# Reading a nanobody's interface with S100-A4

The surface of S100-A4 that this nanobody covers is a stretch of helices and adjoining loops, rich in phenylalanine and dotted with charged side chains. The target is the protein from birds (Neognathae). All structures here are models, and every effect on binding is a prediction drawn from them, not a measurement.

Target sequence: MACPLEQALAVMVTTFHKYSGKEGDKYKLSKAELKELLNKELPIFGSKQMDEVEFKRLVNDLDHNKDSEVDFKEYACFLACITMGFNEFFKDGPTKQPRKK

Starting nanobody: QVQLQESGGGLVQAGGSLRLSCAASGRTSSIRLVGWFRKAPGKEREFVAAISWVGGTTYYADSVKGRFAFSRDNAKNTVYLQMNSLKPEDTAVYYCVALDQRFGLLLPHGFYLYWGQGTQVTVSS

This is the structural model for those sequences.
């Protein structure tokens, strides 16, 4: 029986390779491969929720070495950033205006 | 710049049902999650339920699982929380909350929480 957190880590890794292995450098995501990954696996950041300008900005943020592709490290950082937003949302009493006291 | 408008609260007898609505307006293109938190007198705010804005994955607190059901109408930028088998302990002000998360020129990432004004749900015994 797989532990849920270990399962989640394995899914994150195998998802990257599912899309990066289609063409070109099989260890990096092209712009098109990243877009496909988002649309199919993470639709809250897919084309319905992110226009071309925002998507280009995302790629620019992730592509630290400026090769127009996203390596695994950059992909993992992206998921971590999403996780921080989710954490803020799900913790008890999400951040709001300071209480007066 | 997102505004959330709640509706559907009110007074209901125990065992009854209510449907809450939360309509989002403004710049909604980067909303990722929408959900409900509730605050009862003398208690801390607690998570009730959430739904992914796209894809429809739902999340429920254990205390409401099986009684509350989330859905959305993407065409109207509106989510709904169907509350069934209501109990007096469900009495609270229910707040709609949206997670807005963007990536871009402002690094690291930015995320923001938008809150509605709240809607009162009162369940009488």
């Amino acid at each position: 029986m797989a532990c849920p957190l270990e399962q989640a880590l394995a899914v994150m890794v195998t998802t990257f390779h599912k899309y990066s292995g289609k063409e070109g450098d099989k260890y990096k995501l092209s712009k098109a491969e990243l877009k496909e990954l988002l649309n199919k696996e993470l639709p809250i950041f897919g084309s319905k929720q992110m226009d071309e300008v925002e998507f280009k900005r995302l790629v620019n943020d992730l592509d630290h070495n400026k090769d127009s592709e996203v390596d695994f490290k950059e992909y993992a950082c992206f998921l971590a950033c999403i996780t921080m937003g989710f954490n803020e949302f799900f913790k008890d009493g999400p951040t709001k205006q300071p209480r007066k006291k | 710049q997102v505004q959330l408008q709640e509706s559907g609260g009110g007074l209901v007898q125990a065992g009854g049902s209510l449907r809450l609505s939360c309509a989002a307006s403004g710049r909604t293109s980067s909303i990722r999650l929408v959900g409900w938190f509730r605050k009862a007198p003398g208690k801390e705010r607690e998570f009730v339920a959430a739904i992914s804005w796209v894809g429809g994955t739902t999340y429920y607190a254990d205390s409401v699982k099986g009684r509350f059901a989330f859905s959305r109408d993407n065409a109207k930028n509106t989510v709904y929380l169907q509350m069934n088998s209501l109990k007096p302990e469900d009495t609270a002000v229910y707040y709609c909350v949206a997670l807005d998360q963007r990536f871009g020129l402002l690094l690291p990432h930015g995320f923001y929480l938008y809150w509605g004004q709240g809607t009162q749900v009162t369940v009488s015994s």

Numbering runs sequentially along each chain and follows no antibody scheme. Every replacement is in the binder, and each variant is compared with the parent, meaning the best design so far.

## CDR3 and CDR2 along the edges of the site

Does Leu106Gly + Leu113Ile push predicted affinity up or down? Up, and this variant becomes the parent. Both positions are in CDR3. Residue 106 makes no lasting contact in either form, while Ile113 rests against target Glu88 and Phe89 just as leucine does. Elsewhere, binder Phe37 reaches target Phe90, and the backbone of binder Ser29 hydrogen-bonds to target Gln49. Small adjustments in fit may be responsible, but neither replacement can be credited alone.

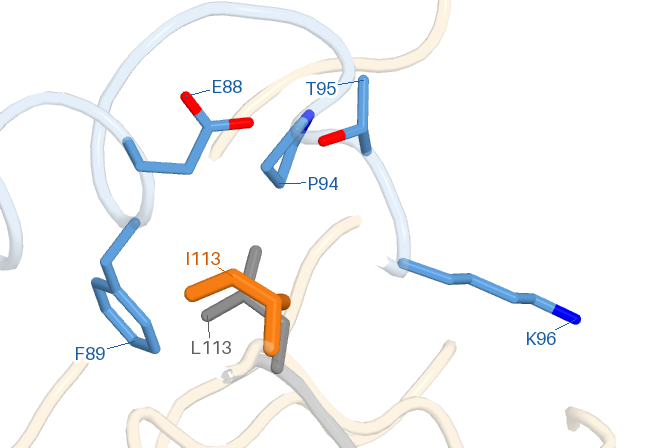
Leu113Ile near target Glu88, Phe89 and Pro94, with the old side chain gray, the new one orange and the target's residues blue. Throughout, dashed lines are the polar contacts of just the one model drawn; the discussion ignores those that don't recur across predictions.

Does Gly55Ser show enhanced predicted affinity over the parent? No, diminished. In CDR2, glycine only grazes target Pro43, whereas serine packs against it, and the CDR3 backbone gains hydrogen bonds to target Asp61. However, binder Ser29, Arg32 and Gln101 lose contacts with target Gln49, Ile44 and Phe45, respectively. A side chain here may nudge the binder away from that target loop.

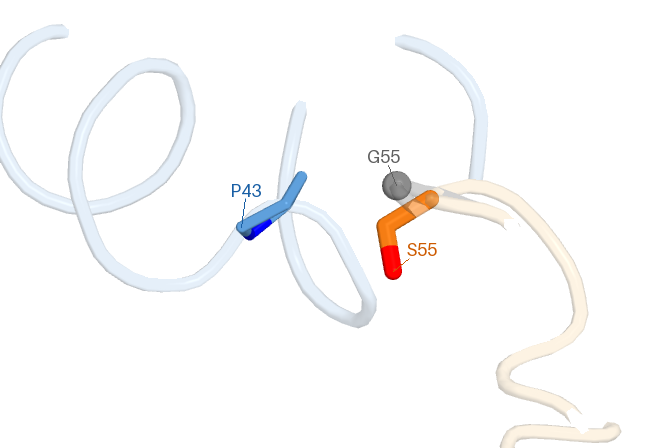
Gly55Ser beside target Pro43.

After Tyr59Trp + Leu105Glu, does modeled binding go down? No, it goes up, and both replacements are kept. In CDR2, tyrosine touches target Phe90, and the larger tryptophan also reaches Phe86. Residue 105 in CDR3 only brushes target Asp61 either way, and binder Ile31 loses a backbone hydrogen bond to target Gln49. Broader aromatic packing is a plausible explanation, though the glutamate's share is unknown.

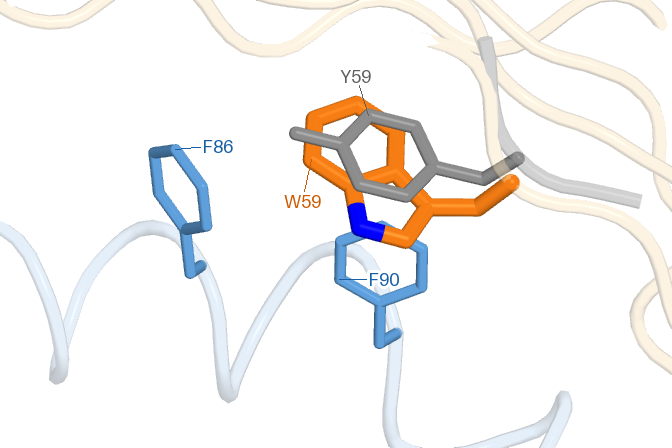
Tyr59Trp with target Phe86 and Phe90.

## The Leu58 pocket and the surroundings of Phe89

How does Gly35Ala + Phe103Pro compare with the parent in predicted affinity? It falls far short and is dropped. The variant has no reliable modeled pose, so only the old contacts can be read. Gly35 in CDR1 lies just within reach of target Phe89, and Phe103 in CDR3 fills a hydrophobic pocket formed by target Phe45, Leu58, Phe78, Cys81 and Ile82. Proline would remove that ring and constrain the loop, while alanine may crowd position 35. Either could be to blame.

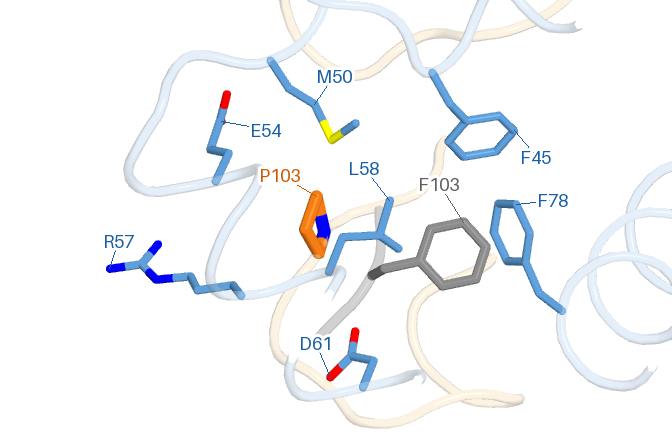
Phe103Pro among target Phe45, Met50, Leu58 and Phe78.

Which way does Trp59Tyr + Ile113Val move predicted affinity? Down, so the parent stays. Tryptophan's packing on target Phe86 and Phe90 gives way to a tyrosine with no consistent contact. Valine keeps target Glu88 but loses Phe89, and binder Ala50 loses target Phe90, although binder Trp115 picks up target Pro94. Both smaller side chains appear to leave the aromatic patch less well covered.

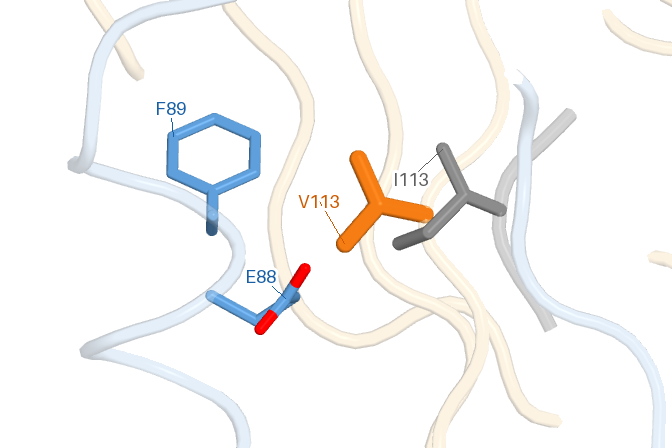
Ile113Val beside target Glu88 and Phe89.

Is modeled binding enhanced by Gly35Phe? No, it is greatly diminished, and the variant is set aside. An extra ring near target Phe89 might look attractive, yet no dependable pose emerges. Since the variant carrying alanine here also lacks one, this CDR1 position probably has little room for a side chain, whether within the nanobody or against the target.

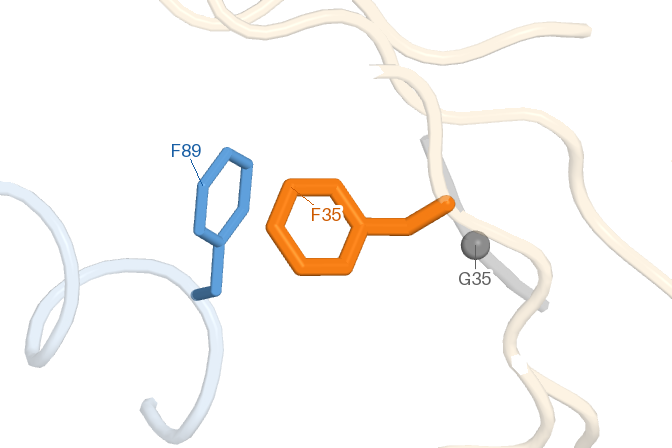
Gly35Phe near target Phe89.

## CDR1 and CDR3 across the middle of the site

With Ser29Phe + Arg32Glu, does predicted binding weaken? Yes, sharply, and neither CDR1 replacement is kept. Arg32 forms a salt bridge with target Glu54 and hydrogen-bonds to the backbone of target Ile44 and Gln49. Glutamate still lies against target Ile44 and Phe45 but loses those polar links, and the binder shifts position. Phe29 makes a backbone hydrogen bond to target Gln49, which serine barely reaches. Reversing the charge near an acidic residue is the likelier cause, though it is not tested alone.

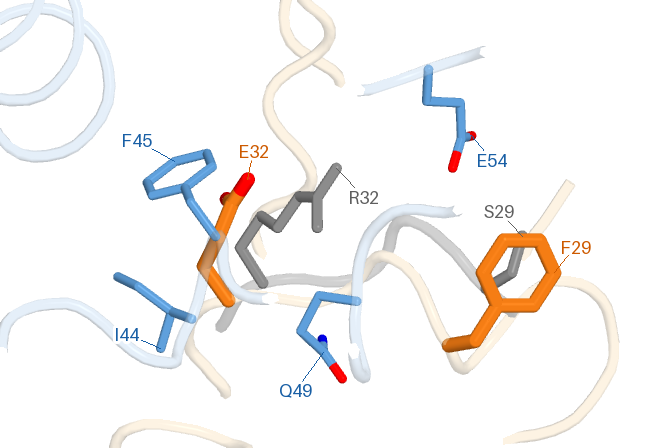
Arg32Glu and Ser29Phe with target Ile44, Phe45, Gln49 and Glu54.

Where does Leu99Asp + Leu107Ile stand against the parent in computed affinity? It falls short and is not retained. Leu99 in CDR3 covers target Gly85, Phe86 and Phe89, while aspartate holds on to Phe89 only. Residue 107 has no persistent contact before or after, and binder Trp59 loses target Phe86. A carboxylate is costly to bury against nonpolar rings, which probably contributes to the decline.

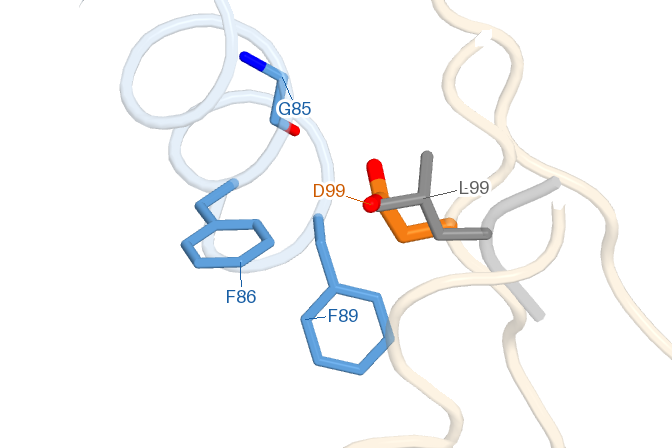
Leu99Asp facing target Gly85, Phe86 and Phe89.

Does Val54Asn + Phe103Asn raise or lower predicted affinity? It lowers it, leaving the parent unchanged. Asn54 in CDR2 keeps valine's contacts with target Pro43 and Gln49. Asn103 hydrogen-bonds to the backbone of target Glu54 and touches Arg57 and Leu58, but gives up the rest of the pocket. Binder Arg32 also loses its salt bridge, and binder Arg27 approaches the like-charged target Arg57. The new hydrogen bond seems a poor trade for a buried ring.

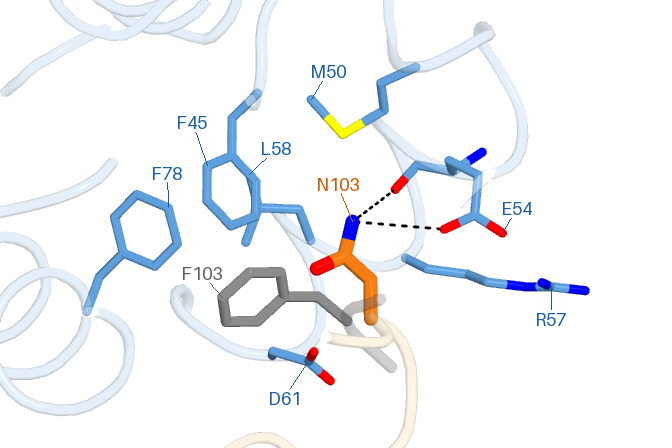
Phe103Asn among target Phe45, Glu54, Arg57, Leu58 and Phe78.

Does Leu99Phe improve on the parent's predicted affinity? Yes, and it is carried forward. Phenylalanine meets the same target residues as leucine: Gly85, Phe86 and Phe89. Its broad, flat ring may fit better over the glycine and against the aromatic neighbors. Binder Ile31, Trp53 and Val54 gain contacts around target Lys48 and Gln49, while binder Arg32 and Gln101 each lose a hydrogen bond and Trp59 loses target Phe86. This replacement stands alone, so the gain belongs to it.

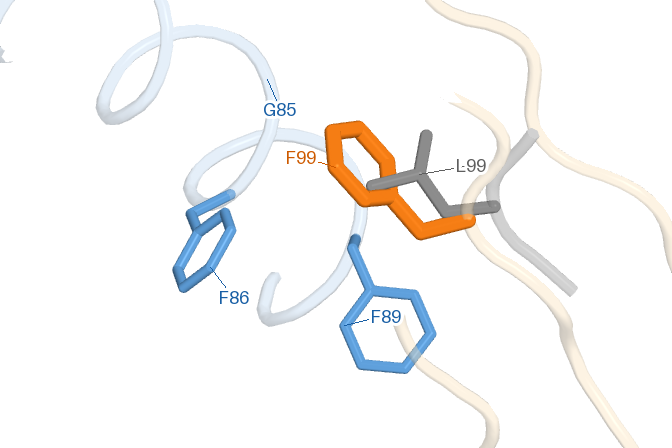
Leu99Phe against target Gly85, Phe86 and Phe89.

## CDR2 at the Gln49 loop and Phe90

Does modeled binding drop after Val54Gly? Yes, it drops, and valine stays. Valine nestles against target Pro43, Lys48 and Gln49, whereas glycine barely reaches Gln49. Binder Ile31 and Trp53 lose their hold on that glutamine too, although binder Arg32 regains a hydrogen bond to its backbone. The compact side chain appears to help seat CDR2 on this loop.

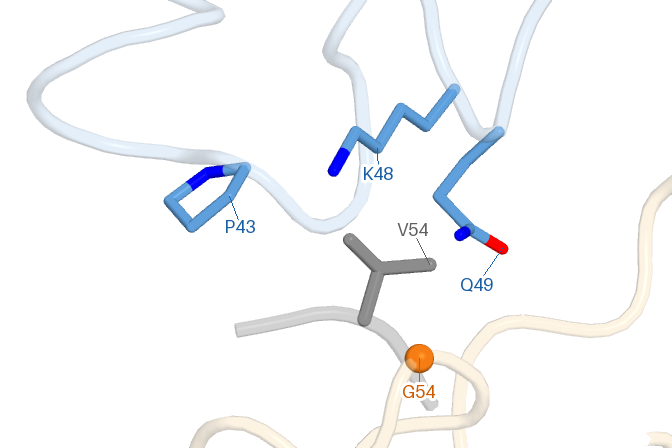
Val54Gly beside target Pro43, Lys48 and Gln49.

How does Trp59Met measure up in predicted affinity? It trails the parent and is discarded. Both side chains touch target Phe90, but binder Phe37, Trp53 and Val54 lose contacts with target Lys91, Gln49 and Lys48, respectively. A broad, rigid ring may brace the binder better than flexible methionine does. That fits the tyrosine comparisons and suggests that tryptophan matters even without touching target Phe86.

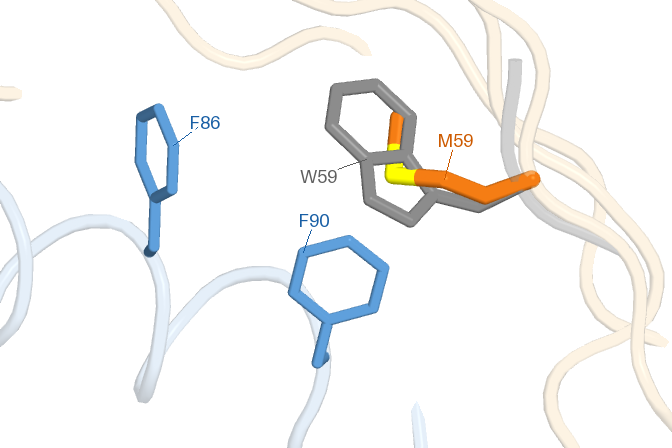
Trp59Met with target Phe86 and Phe90.

Does Val54Trp + Gly55Tyr send predicted affinity up or down? Far down, and the parent stands. Trp54 touches target Lys48 and Gln49 and adds a backbone hydrogen bond to the latter, while Tyr55 takes over the packing on target Pro43. Farther away, binder Ile113 loses target Phe89. The local contacts do not explain so large a fall. The rings may strain the CDR2 turn, consistent with even serine being unfavorable at position 55.

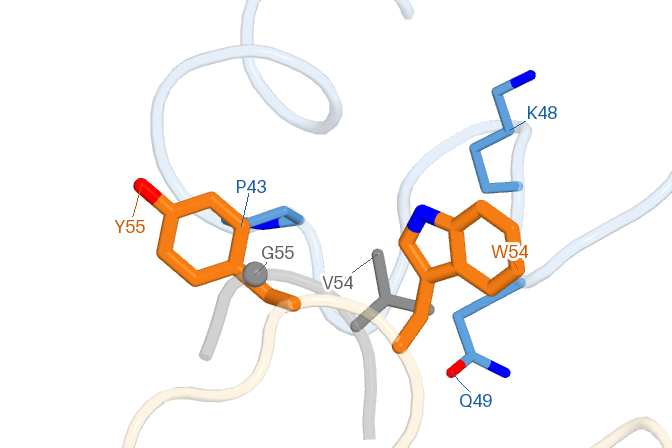
Val54Trp and Gly55Tyr with target Pro43, Lys48 and Gln49.

## The aromatic patch and the target's tail

Is predicted affinity enhanced in Ile31Leu + Leu33His? No, it is much diminished, and both CDR1 replacements are left behind. Residue 31 keeps its backbone hydrogen bond to target Gln49, and histidine touches target Phe86, Phe89 and Phe90 as leucine does. Binder Phe37, however, loses target Phe90, Lys91 and Asp92. A polar imidazole probably suits this oily patch poorly, though an effect of Leu31 cannot be excluded.

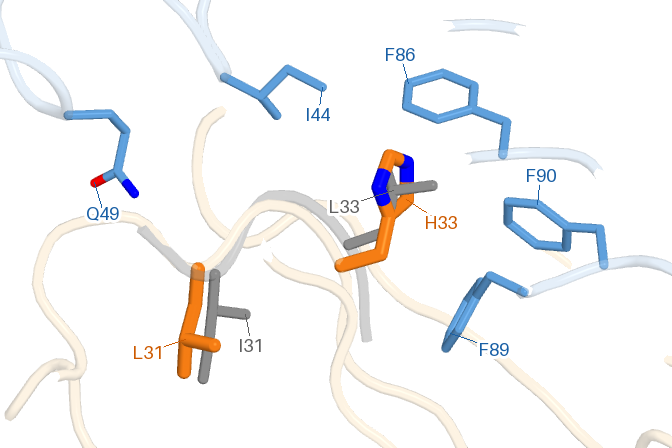
Leu33His and Ile31Leu with target Gln49, Phe86, Phe89 and Phe90.

Does Ile113Phe weaken modeled binding? Yes, greatly, so isoleucine remains. In this parent, isoleucine touches only target Phe89, and phenylalanine adds Glu88 and Pro94. Meanwhile, binder Phe37 trades target Phe90 and Lys91 for Phe89 and Gly93, and binder Trp53 loses target Gln49. The ring may wedge against the target's tail and disturb the surrounding fit, despite touching more of the target itself.

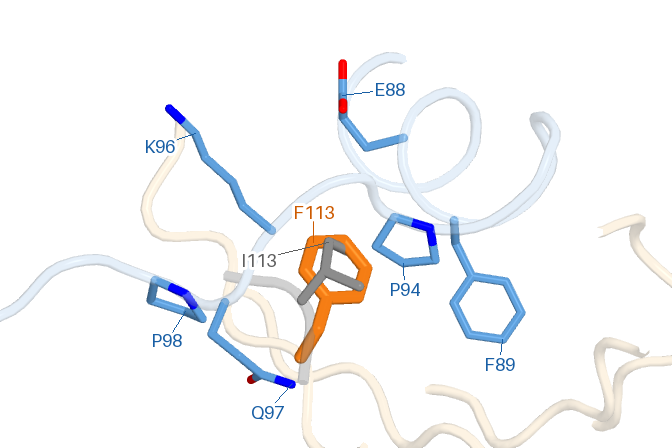
Ile113Phe near target Glu88, Phe89 and Pro94.

How does Phe99Leu + Phe111Met compare in predicted affinity? It falls below the parent and is not adopted. Leu99 retains target Gly85, Phe86 and Phe89, while Met111, also in CDR3, keeps target Gly85 and exchanges Glu88 for Met84. Binder Val54 loses target Lys48, and binder Gln101 loses target Ile82. Undoing the favorable Leu99Phe could account for the decline, so methionine's own effect remains unclear.

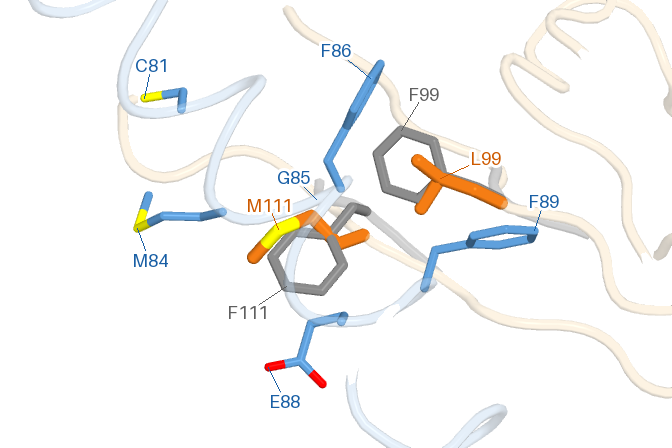
Phe99Leu and Phe111Met along target Met84, Gly85, Phe86, Glu88 and Phe89.

## What the target wants from a binder

The best design overall carries Tyr59Trp + Leu99Phe + Leu105Glu + Leu106Gly + Leu113Ile. It is predicted to bind far better than the starting nanobody, with moderate confidence in the modeled interface.

Its sequence: QVQLQESGGGLVQAGGSLRLSCAASGRTSSIRLVGWFRKAPGKEREFVAAISWVGGTTWYADSVKGRFAFSRDNAKNTVYLQMNSLKPEDTAVYYCVAFDQRFGEGLPHGFYIYWGQGTQVTVSS

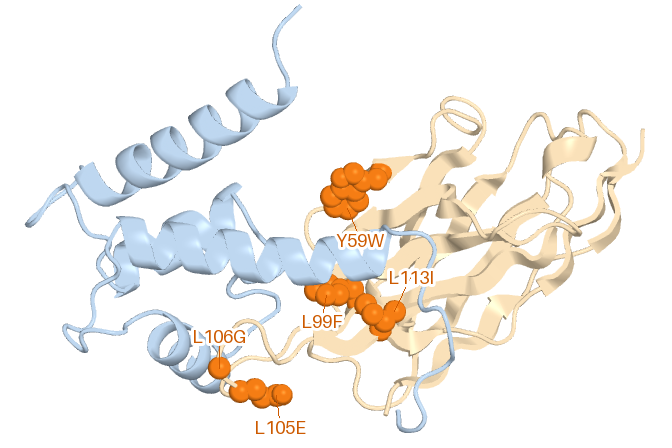
The whole complex, with the target pale blue, the binder pale orange and the side chains that differ from the start shown as orange spheres.

The predictions favor hydrophobic coverage of two target regions. The patch of Phe86, Phe89 and Phe90 suits binder Leu33, aromatic Trp59 and Phe99, and a medium-sized branched residue, Ile113, at its edge. The pocket around target Phe45, Leu58, Phe78 and Ile82 suits the ring of binder Phe103. Alongside these, the models favor a positive Arg32 facing target Glu54 and a compact Val54 on the target's Pro43 to Gln49 loop. Support for Arg32, Leu33 and Phe103 comes from paired replacements, and the separate value of Glu105 and Gly106 is unknown.

The predictions disfavor side chains in place of binder Gly35 or Gly55, polar or charged groups against the hydrophobic regions, a negative charge near target Glu54, and bulky rings at binder position 113 or at 54 and 55 together. They favor side chains that fill the available space while preserving neighboring contacts, since a new local contact often comes with losses elsewhere.